A tyrosine on an exposed strand, with two tryptophans nearby and charged loops to either side, marks this site on the probable deoxyuridine 5'-triphosphate nucleotidohydrolase of Archaeoglobus fulgidus. The binder is a helical miniprotein of 74 residues.

Target sequence: MAVLSGDEIRKLIQKEGLIRDYVDLETQIQPNGFDCTLRSVYRLRGCGRVDFDNSRRELPELEEVEFRDWVYLPKGVYRAKLNEVVRLGNDIMAIARPRSTLIRCGANVLTAVWDAGYEGRSEVSIVVHNDYGIWLSRNARIIQLVFIRLSSPTKGYEGVYKGENIDS

Starting binder sequence: GEALFRAAQERAARITNNPKLFDEYIRQQGIDAGDDEDDDGVDPNSPEGKRRRRMAYFEATRNLSREIEEARRQ

Predicted structure:
């Protein structure tokens, strides 16, 4: 069992709703992945707190960076919401990497792992290392998801982010 | 110098974070946004009118980029 091809991703989108709310299916399908797109950008406003069992977890408040078609992001760290809603069965997980264009512009996109069974409109972190900053358009393709079939099904994701941002 | 560079970056961020400021910057730059019900009769909400606005915004971002780059050279 291996990484899903673009054709397999397309079939799962059509038959099982693997990904929805994309901008243009054929542009976003890649030979072995799917490019996700920028919906909204936020600055972090506060400290975070992370512990072992999440009983004391605190996330910083967010301040949305309003923009129409283009946003200028100086060097810094931002949170971003993607357009796409991902719906994974119990036998598929995903990872992601920034598109090479962002790397060449001196920016990174940091993600967690998408656990099998997750459904949600995911958030990522954008880190702009380029001292001159970066321009991003609304719906810019910023990451590529790579889908990996598990060797056997699992119990499925039951974390606090299941169902996140689906209606927003 | 460095201070001018940082000021130009902060200005660009502020302008693009506020649609009213962005529209004003576009007007100040003399960029045709197609938001005028002028002589050519193009409906600003038509596909052509929307395309003109998108191109105006893009052109404005290039102007802001040049300002940032120029500010650092000084």
């Amino acid at each position: 069992m291996a990484v899903l091809s673009g054709d397999e991703i397309r079939k799962l989108i059509q038959k099982e709703g693997l990904i929805r709310d994309y901008v243009d299916l054929e542009t976003q399908i890649q030979p072995n992945g799917f490019d996700c797109t920028l919906r909204s950008v936020y600055r972090l406003r506060g400290c975070g707190r992370v512990d072992f069992d999440n009983s004391r977890r605190e996330l910083p408040e967010l301040e949305e960076v309003e923009f129409r078609d283009w946003v200028y992001l100086p060097k810094g760290v931002y949170r971003a919401k993607l357009n796409e809603v991902v719906r994974l069965g119990n036998d598929i997980m995903a990872i992601a990497r920034p598109r090479s264009t962002l790397i060449r512009c001196g920016a990174n996109v940091l993600t967690a792992v998408w656990d099998a069974g997750y459904e949600g409109r995911s958030e990522v972190s954008i880190v702009v290392h380029n001292d001159y900053g970066i321009w991003l358009s609304r719906n810019a393709r910023i990451i590529q998801l790579v889908f990996i079939r598990l060797s056997s099904p699992t119990k499925g994701y039951e974390g606090v982010y299941k169902g996140e941002n689906i209606d927003s | 110098g460095e201070a001018l560079f940082r000021a130009a970056q902060e200005r660009a961020a502020r302008i693009t974070n506020n649609p009213k400021l962005f529209d004003e910057y576009i007007r100040q730059q003399g960029i045709d946004a197609g938001d005028d019900e002028d002589d050519d009769g193009v409906d600003p909400n038509s596909p052509e009118g929307k395309r003109r606005r998108r191109m105006a915004y893009f052109e404005a971002t290039r102007n802001l980029s040049r300002e940032i780059e120029e500010a650092r050279r000084q």

That tyrosine is target Y72, and the tryptophans are W70 and W135. The binder's first and third helices cover them and reach target D131 and Y132, while the second helix forms a salt bridge with target R68. All structures and effects on binding described here come from computation, not experiment. Each candidate is made from, and compared with, the parent sequence, meaning the best design so far.

## Candidate 1: positions 57 and 58

The third helix changes from Y to Q at position 57 and F to L at position 58. The tyrosine hydrogen-bonds to and lies against target R68, and the phenylalanine rests on target W70.

The pair is predicted to improve binding and becomes the parent sequence. Q57 touches target D69 instead of R68, while L58 stays on W70. These contacts do not readily explain the gain.

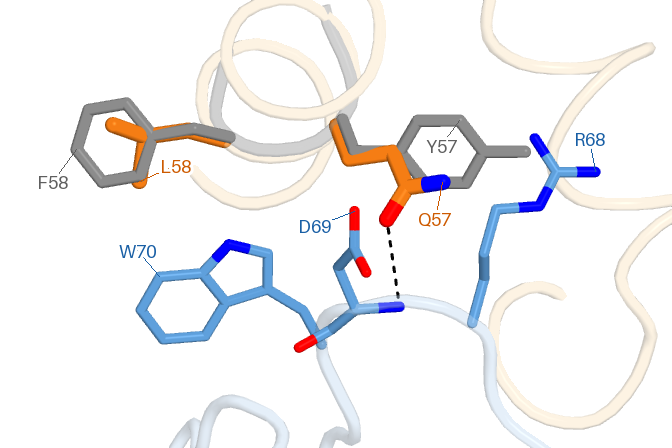
Y to Q at position 57 and F to L at position 58 near target R68, D69 and W70, with old side chains gray, new ones orange and target residues blue. Only one of the repeated predictions is pictured each time, with dashes for its possible hydrogen bonds; only those that persist from model to model count as bonds in the text.

## Candidate 2: positions 16, 68 and 72

The substitutions are T to V at position 16, I to W at position 68 and R to H at position 72. In the parent, T16 touches target W135, I68 touches target Y72, and R72 pairs with target D131 while lying against Y132.

This candidate ranks far worse, and no reliable bound arrangement emerges. Crowding by the tryptophan or loss of the salt bridge could be responsible.

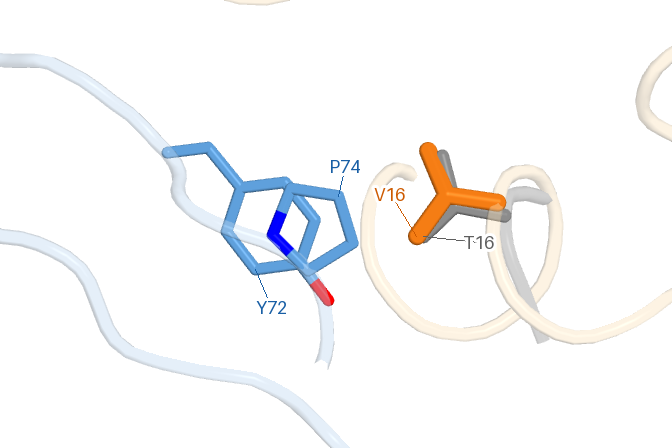
T to V at position 16 near target Y72 and P74, with the old binder overlaid on the new pose.

## Candidate 3: positions 6, 57 and 61

R to E at position 6 reverses a charge paired with target D131. With it come Q to F at position 57, beside target D69, and T to S at position 61, which touches both target tryptophans.

The set is predicted to impair binding. E6 has no lasting contact, and S61 keeps target W135 but loses W70. Those losses plausibly outweigh the contact F57 makes with target R68 and D69.

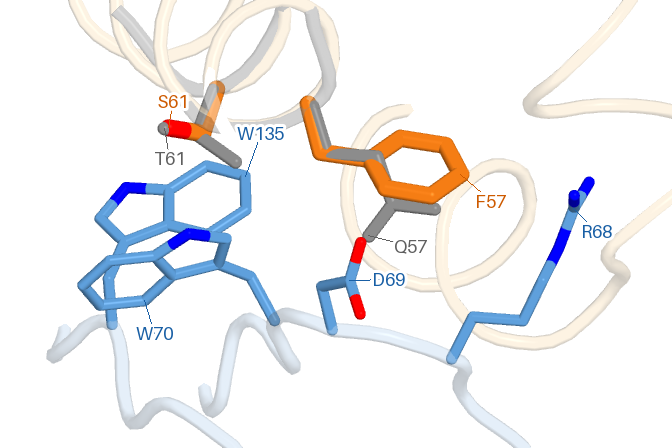
Q to F at position 57 and T to S at position 61, with target R68, D69, W70 and W135.

## Candidate 4: positions 17 and 57

Here N to Q at position 17 accompanies Q to Y at position 57. The asparagine hydrogen-bonds to the backbone of target E66, and Q57 sits against target D69.

The result is predicted to be neutral, so the parent stays. Q17 reaches target R43 and V65, and Y57 regains its hydrogen bond to target R68. The new interactions may merely offset what is given up.

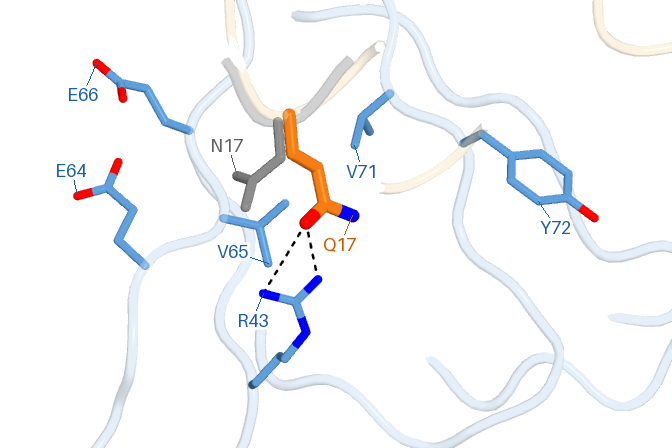
N to Q at position 17, with target residues including R43, V65 and E66.

## Candidate 5: positions 5, 19 and 65

This candidate combines F to R at position 5, P to W at position 19 and S to F at position 65. F5 covers target D131 and Y132, P19 touches target R68, and S65 hydrogen-bonds to target W135.

Predicted binding diminishes sharply, and the binder cannot be placed with confidence. Two large rings replacing small residues may keep the surfaces apart, though losing F5 could also matter.

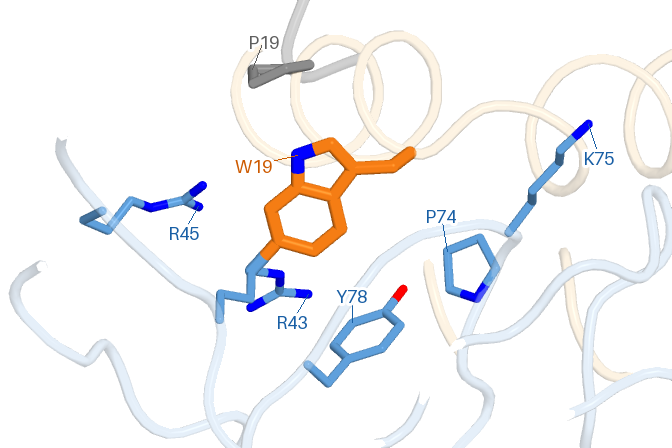
P to W at position 19 near target R43, R45, P74, K75 and Y78, with the old binder overlaid on the new pose.

## Candidate 6: positions 58 and 72

L to V at position 58 shortens a side chain on target W70. R to Y at position 72 replaces the arginine that engages target D131 and Y132.

Together they are predicted to be strongly deleterious, leaving the binding geometry uncertain. Tyrosine cannot supply the charge that complements D131, and branched valine suits a helix less well than leucine, so either may contribute.

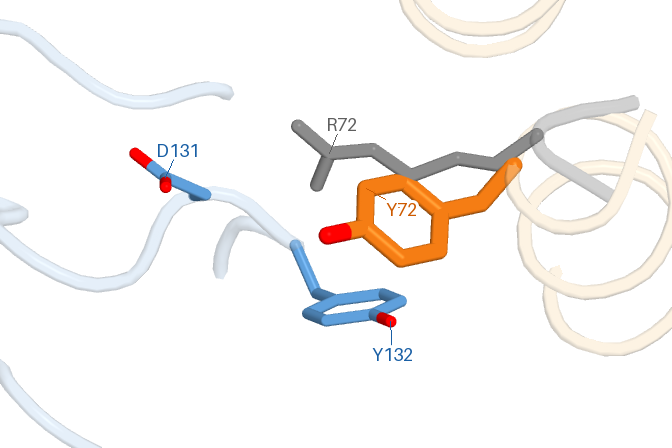
R to Y at position 72 of the binder, with target D131 and Y132.

## Candidate 7: positions 57, 58 and 65

Q to Y at position 57 and L to F at position 58 restore the starting residues where the parent touches target D69 and W70. S to R at position 65 replaces a hydrogen-bond partner of target W135.

The candidate ranks slightly better and is carried forward. R65 lies against W135, Y57 hydrogen-bonds to target R68, and F58 only grazes W70. Binder T16 shifts from W135 to target W70, V71 and Y72.

This sequence differs from the lower-ranked starting design only at position 65, which isolates the arginine as favorable in that background. A likely reason is that its long, positively charged side chain suits the electron-rich tryptophan ring.

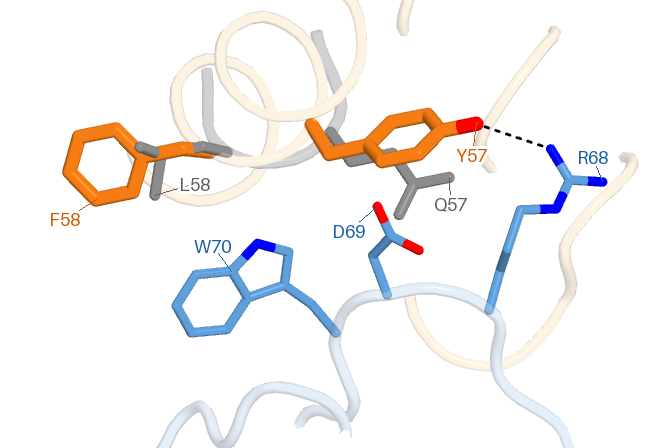
Q to Y at position 57 and L to F at position 58, with target R68, D69 and W70.

## Candidate 8: positions 9, 27 and 53

Q to V at position 9 replaces a residue that hydrogen-bonds to target Y72 and the backbone of D131. R to K at position 27 and R to K at position 53 alter residues with no persistent target contact.

These substitutions are predicted to boost binding, and all three enter the parent sequence. V9 nestles against target Y72 and P74, although binder R6 loses its salt bridge and Y57 its hydrogen bond. A compact nonpolar group fitting against two rings probably explains the gain, but the valine is not tested apart from the lysines.

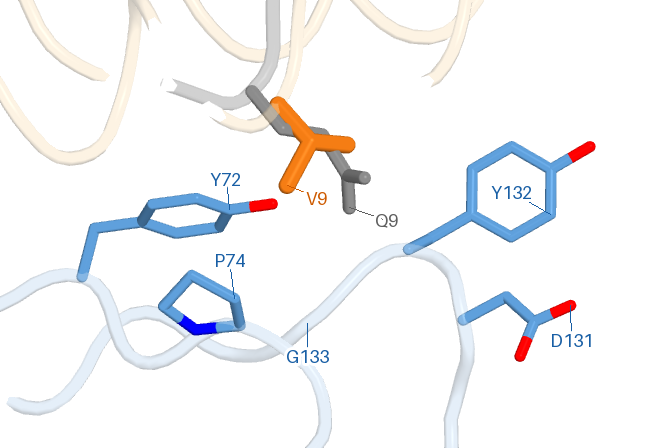
Q to V at position 9, with target Y72, P74, D131, Y132 and G133.

## Candidate 9: positions 5, 9 and 61

Three side chains grow: F to Y at position 5, V to I at position 9 and T to W at position 61. The originals touch target D131 and Y132, Y72 and P74, and W70 and W135, respectively.

The combination ranks far worse and yields no dependable model of the complex. Tryptophan adds by far the most volume and may not fit beside the target's own tryptophans.

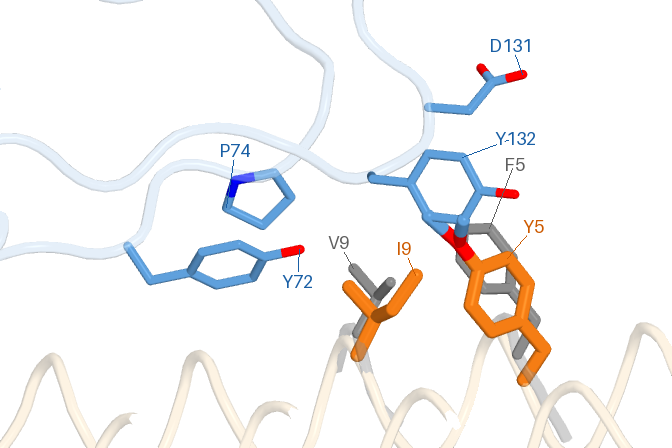
V to I at position 9 and F to Y at position 5, with target Y72, P74, D131 and Y132.

## Candidate 10: positions 9, 57 and 72

The substitutions are V to F at position 9, Y to H at position 57 and R to I at position 72. V9 sits on target Y72 and P74, Y57 on target R68 and D69, and R72 on target D131 and Y132.

Binding is predicted to be greatly impaired. F9 turns to D131 and Y132, which binder F5 no longer touches, and I72 keeps Y132 without the salt bridge. A new hydrogen bond from H57 to target D69 apparently cannot compensate.

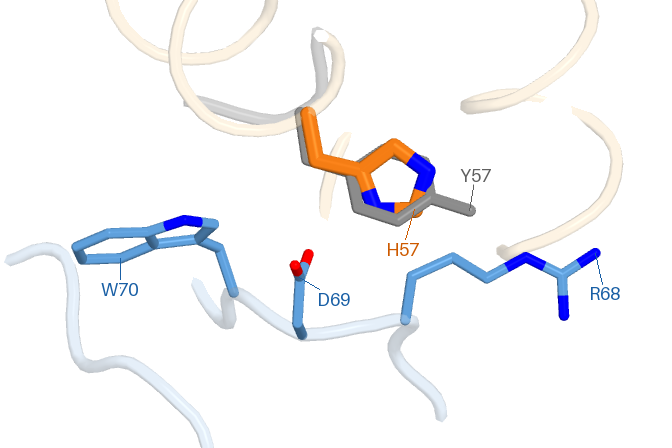
Y to H at position 57, with target R68, D69 and W70.

## Candidate 11: positions 9, 65 and 69

V to Q at position 9 and R to S at position 65 bring back starting residues, alongside E to I at position 69. V9 contacts target Y72 and P74, R65 contacts target W135, and E69 contacts target Y132.

This candidate ranks worse. The earlier hydrogen bonds of Q9 and S65 return, as does the R6 salt bridge, and I69 stays on Y132. However, neither position 9 nor binder A13 now touches target P74, suggesting that close packing is worth more here than those polar contacts.

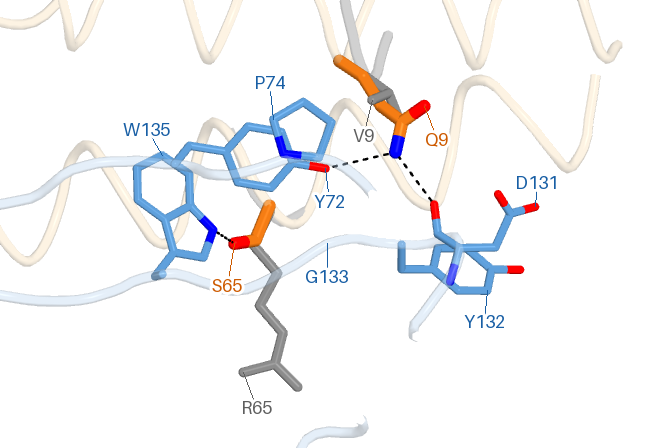
V to Q at position 9 and R to S at position 65, with target residues including Y72, P74, D131 and W135.

## Candidate 12: positions 9, 17 and 70

V to R at position 9 puts a charge by target Y72 and P74. N to F at position 17 replaces a residue that touches target V65 and hydrogen-bonds to the Y72 backbone. E to R at position 70 changes one with no stable target contact.

The predicted effect is severely deleterious, with no well-defined docking. Long or bulky residues at positions 9 and 17 may stop the first helix from seating.

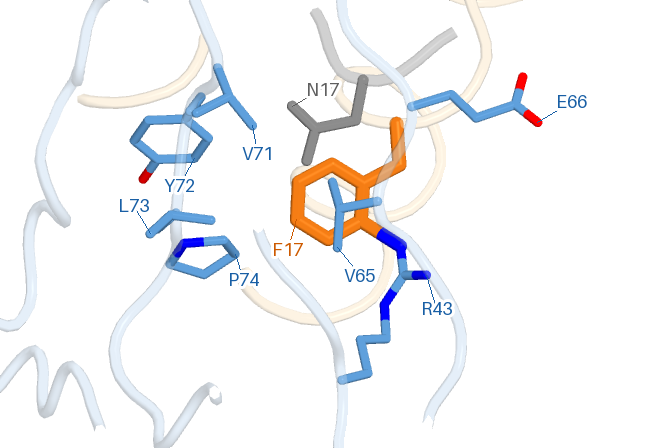
N to F at position 17, with target residues including R43, V65 and Y72.

## Candidate 13: positions 58 and 64

F to M at position 58 exchanges the ring on target W70 for a flexible chain. L to A at position 64 trims a residue that only brushes target W135.

A slight drop in binding is predicted. Both new residues make marginal contact with their tryptophans, and binder Y57 leaves target R68, consistent with a small loss of packing.

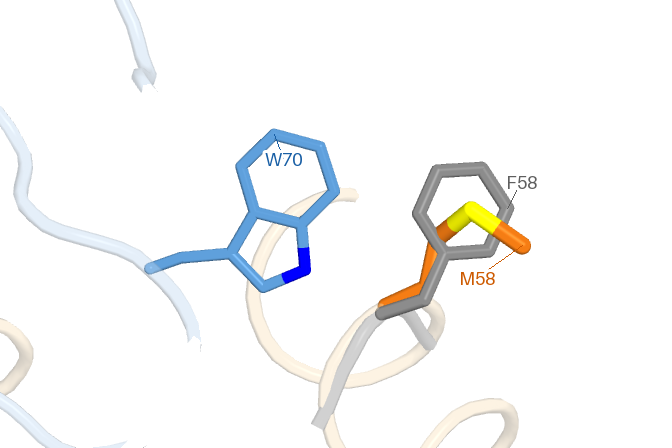
F to M at position 58, with target W70.

## Candidate 14: positions 16 and 17

The first helix takes T to S at position 16 and N to Q at position 17. T16 lies along target W70, V71 and Y72, while N17 meets target V65 and the Y72 backbone.

The pair is predicted to diminish binding. Both new residues hydrogen-bond to that backbone, and Q17 also bonds to target R43. Yet S16 trades W70 for W135, and binder R65 and A13 lose target W135 and Y72, respectively. The added hydrogen bonds seem not to repay the disturbed packing.

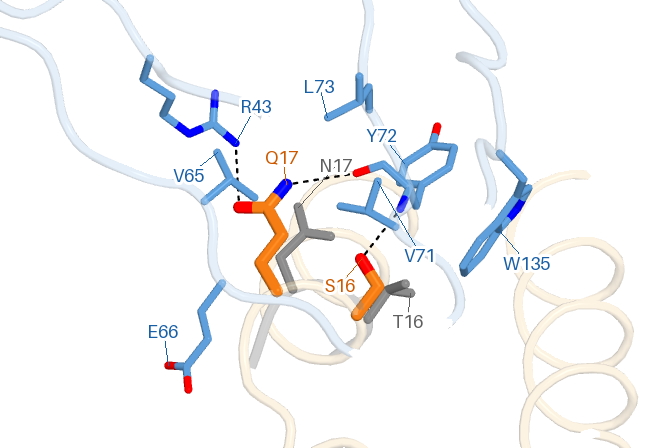
T to S at position 16 and N to Q at position 17, with target residues including R43, V65, Y72 and W135.

## Candidate 15: positions 17 and 54

N to Q at position 17, next to target V65 and Y72, now comes with R to E at position 54, where the arginine lightly touches target D69.

The candidate ranks far worse. Q17 makes the same contacts as in candidate 14, E54 remains at the edge of D69, and binder A13, T16 and P19 each lose some packing. Repulsion between E54 and D69 is a plausible cause, as is the approach of binder K53 to target R68. The milder outcomes of other Q17 candidates point toward position 54 without isolating it.

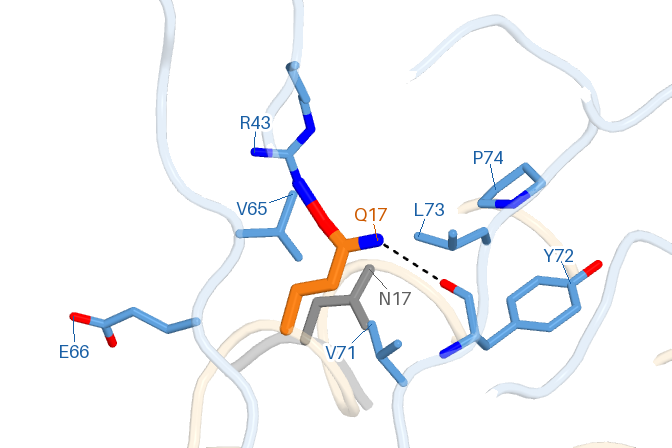
N to Q at position 17, with target residues including R43, V65, V71 and Y72.

## Candidate 16: positions 12, 23 and 61

The substitutions are A to V at position 12, D to W at position 23 and T to F at position 61. A12 rests on target Y72, D23 forms the salt bridge with target R68, and T61 touches both target tryptophans.

They are predicted to impair binding heavily, and the binder's placement becomes unreliable. Added bulk at close contacts and the missing charge pair are both possible causes.

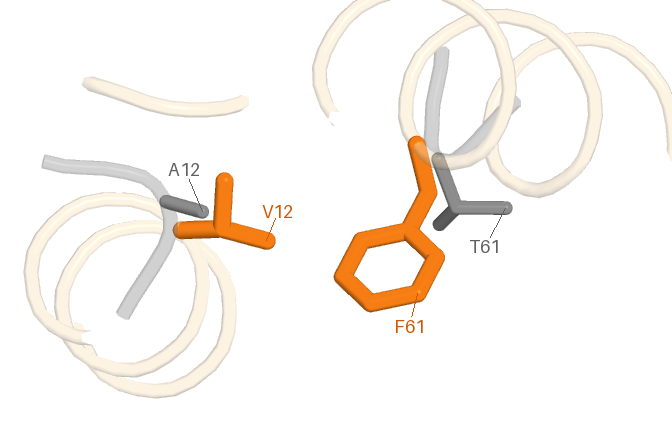
T to F at position 61 and A to V at position 12, with the old binder overlaid on the new pose and no target residue near enough to draw.

## What the target favors

Candidate 8 is the best design overall and ranks far better than the start, with a confidently modelled interface. It retains Q to V at position 9, R to K at positions 27 and 53, and S to R at position 65.

Final binder sequence: GEALFRAAVERAARITNNPKLFDEYIKQQGIDAGDDEDDDGVDPNSPEGKRRKRMAYFEATRNLRREIEEARRQ

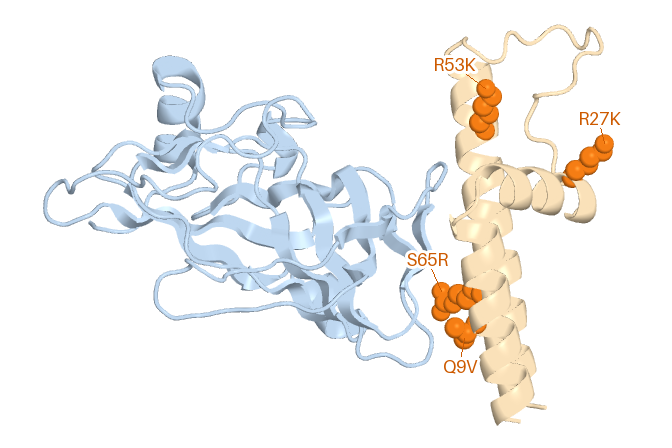
The final complex, with the target pale blue, the binder pale orange and side chains that differ from the start as orange spheres.

The predictions favor compact side chains over the target's aromatic center. Binder V9, A12, A13 and T16 cover target Y72 and its neighbors, with N17 bonding to the backbone. Binder T61 touches both tryptophans, I68 spans target Y72 and W135, and arginine is preferred to serine at position 65, against W135.

At the edges, the favored design pairs charges: binder D23 with target R68, and binder R72 with target D131, beside F5 on target Y132. Positions 57 and 58 are more tolerant, accepting glutamine with leucine or tyrosine with phenylalanine.

The predictions argue against large aromatics at position 61, side chains larger than valine at position 9, replacing R72, and an acidic residue at position 54 near target D69. Each warning rests on candidates with several substitutions, so the individual causes remain inferred. Extra hydrogen bonds are generally not favored when they come at the expense of packing on the target's rings.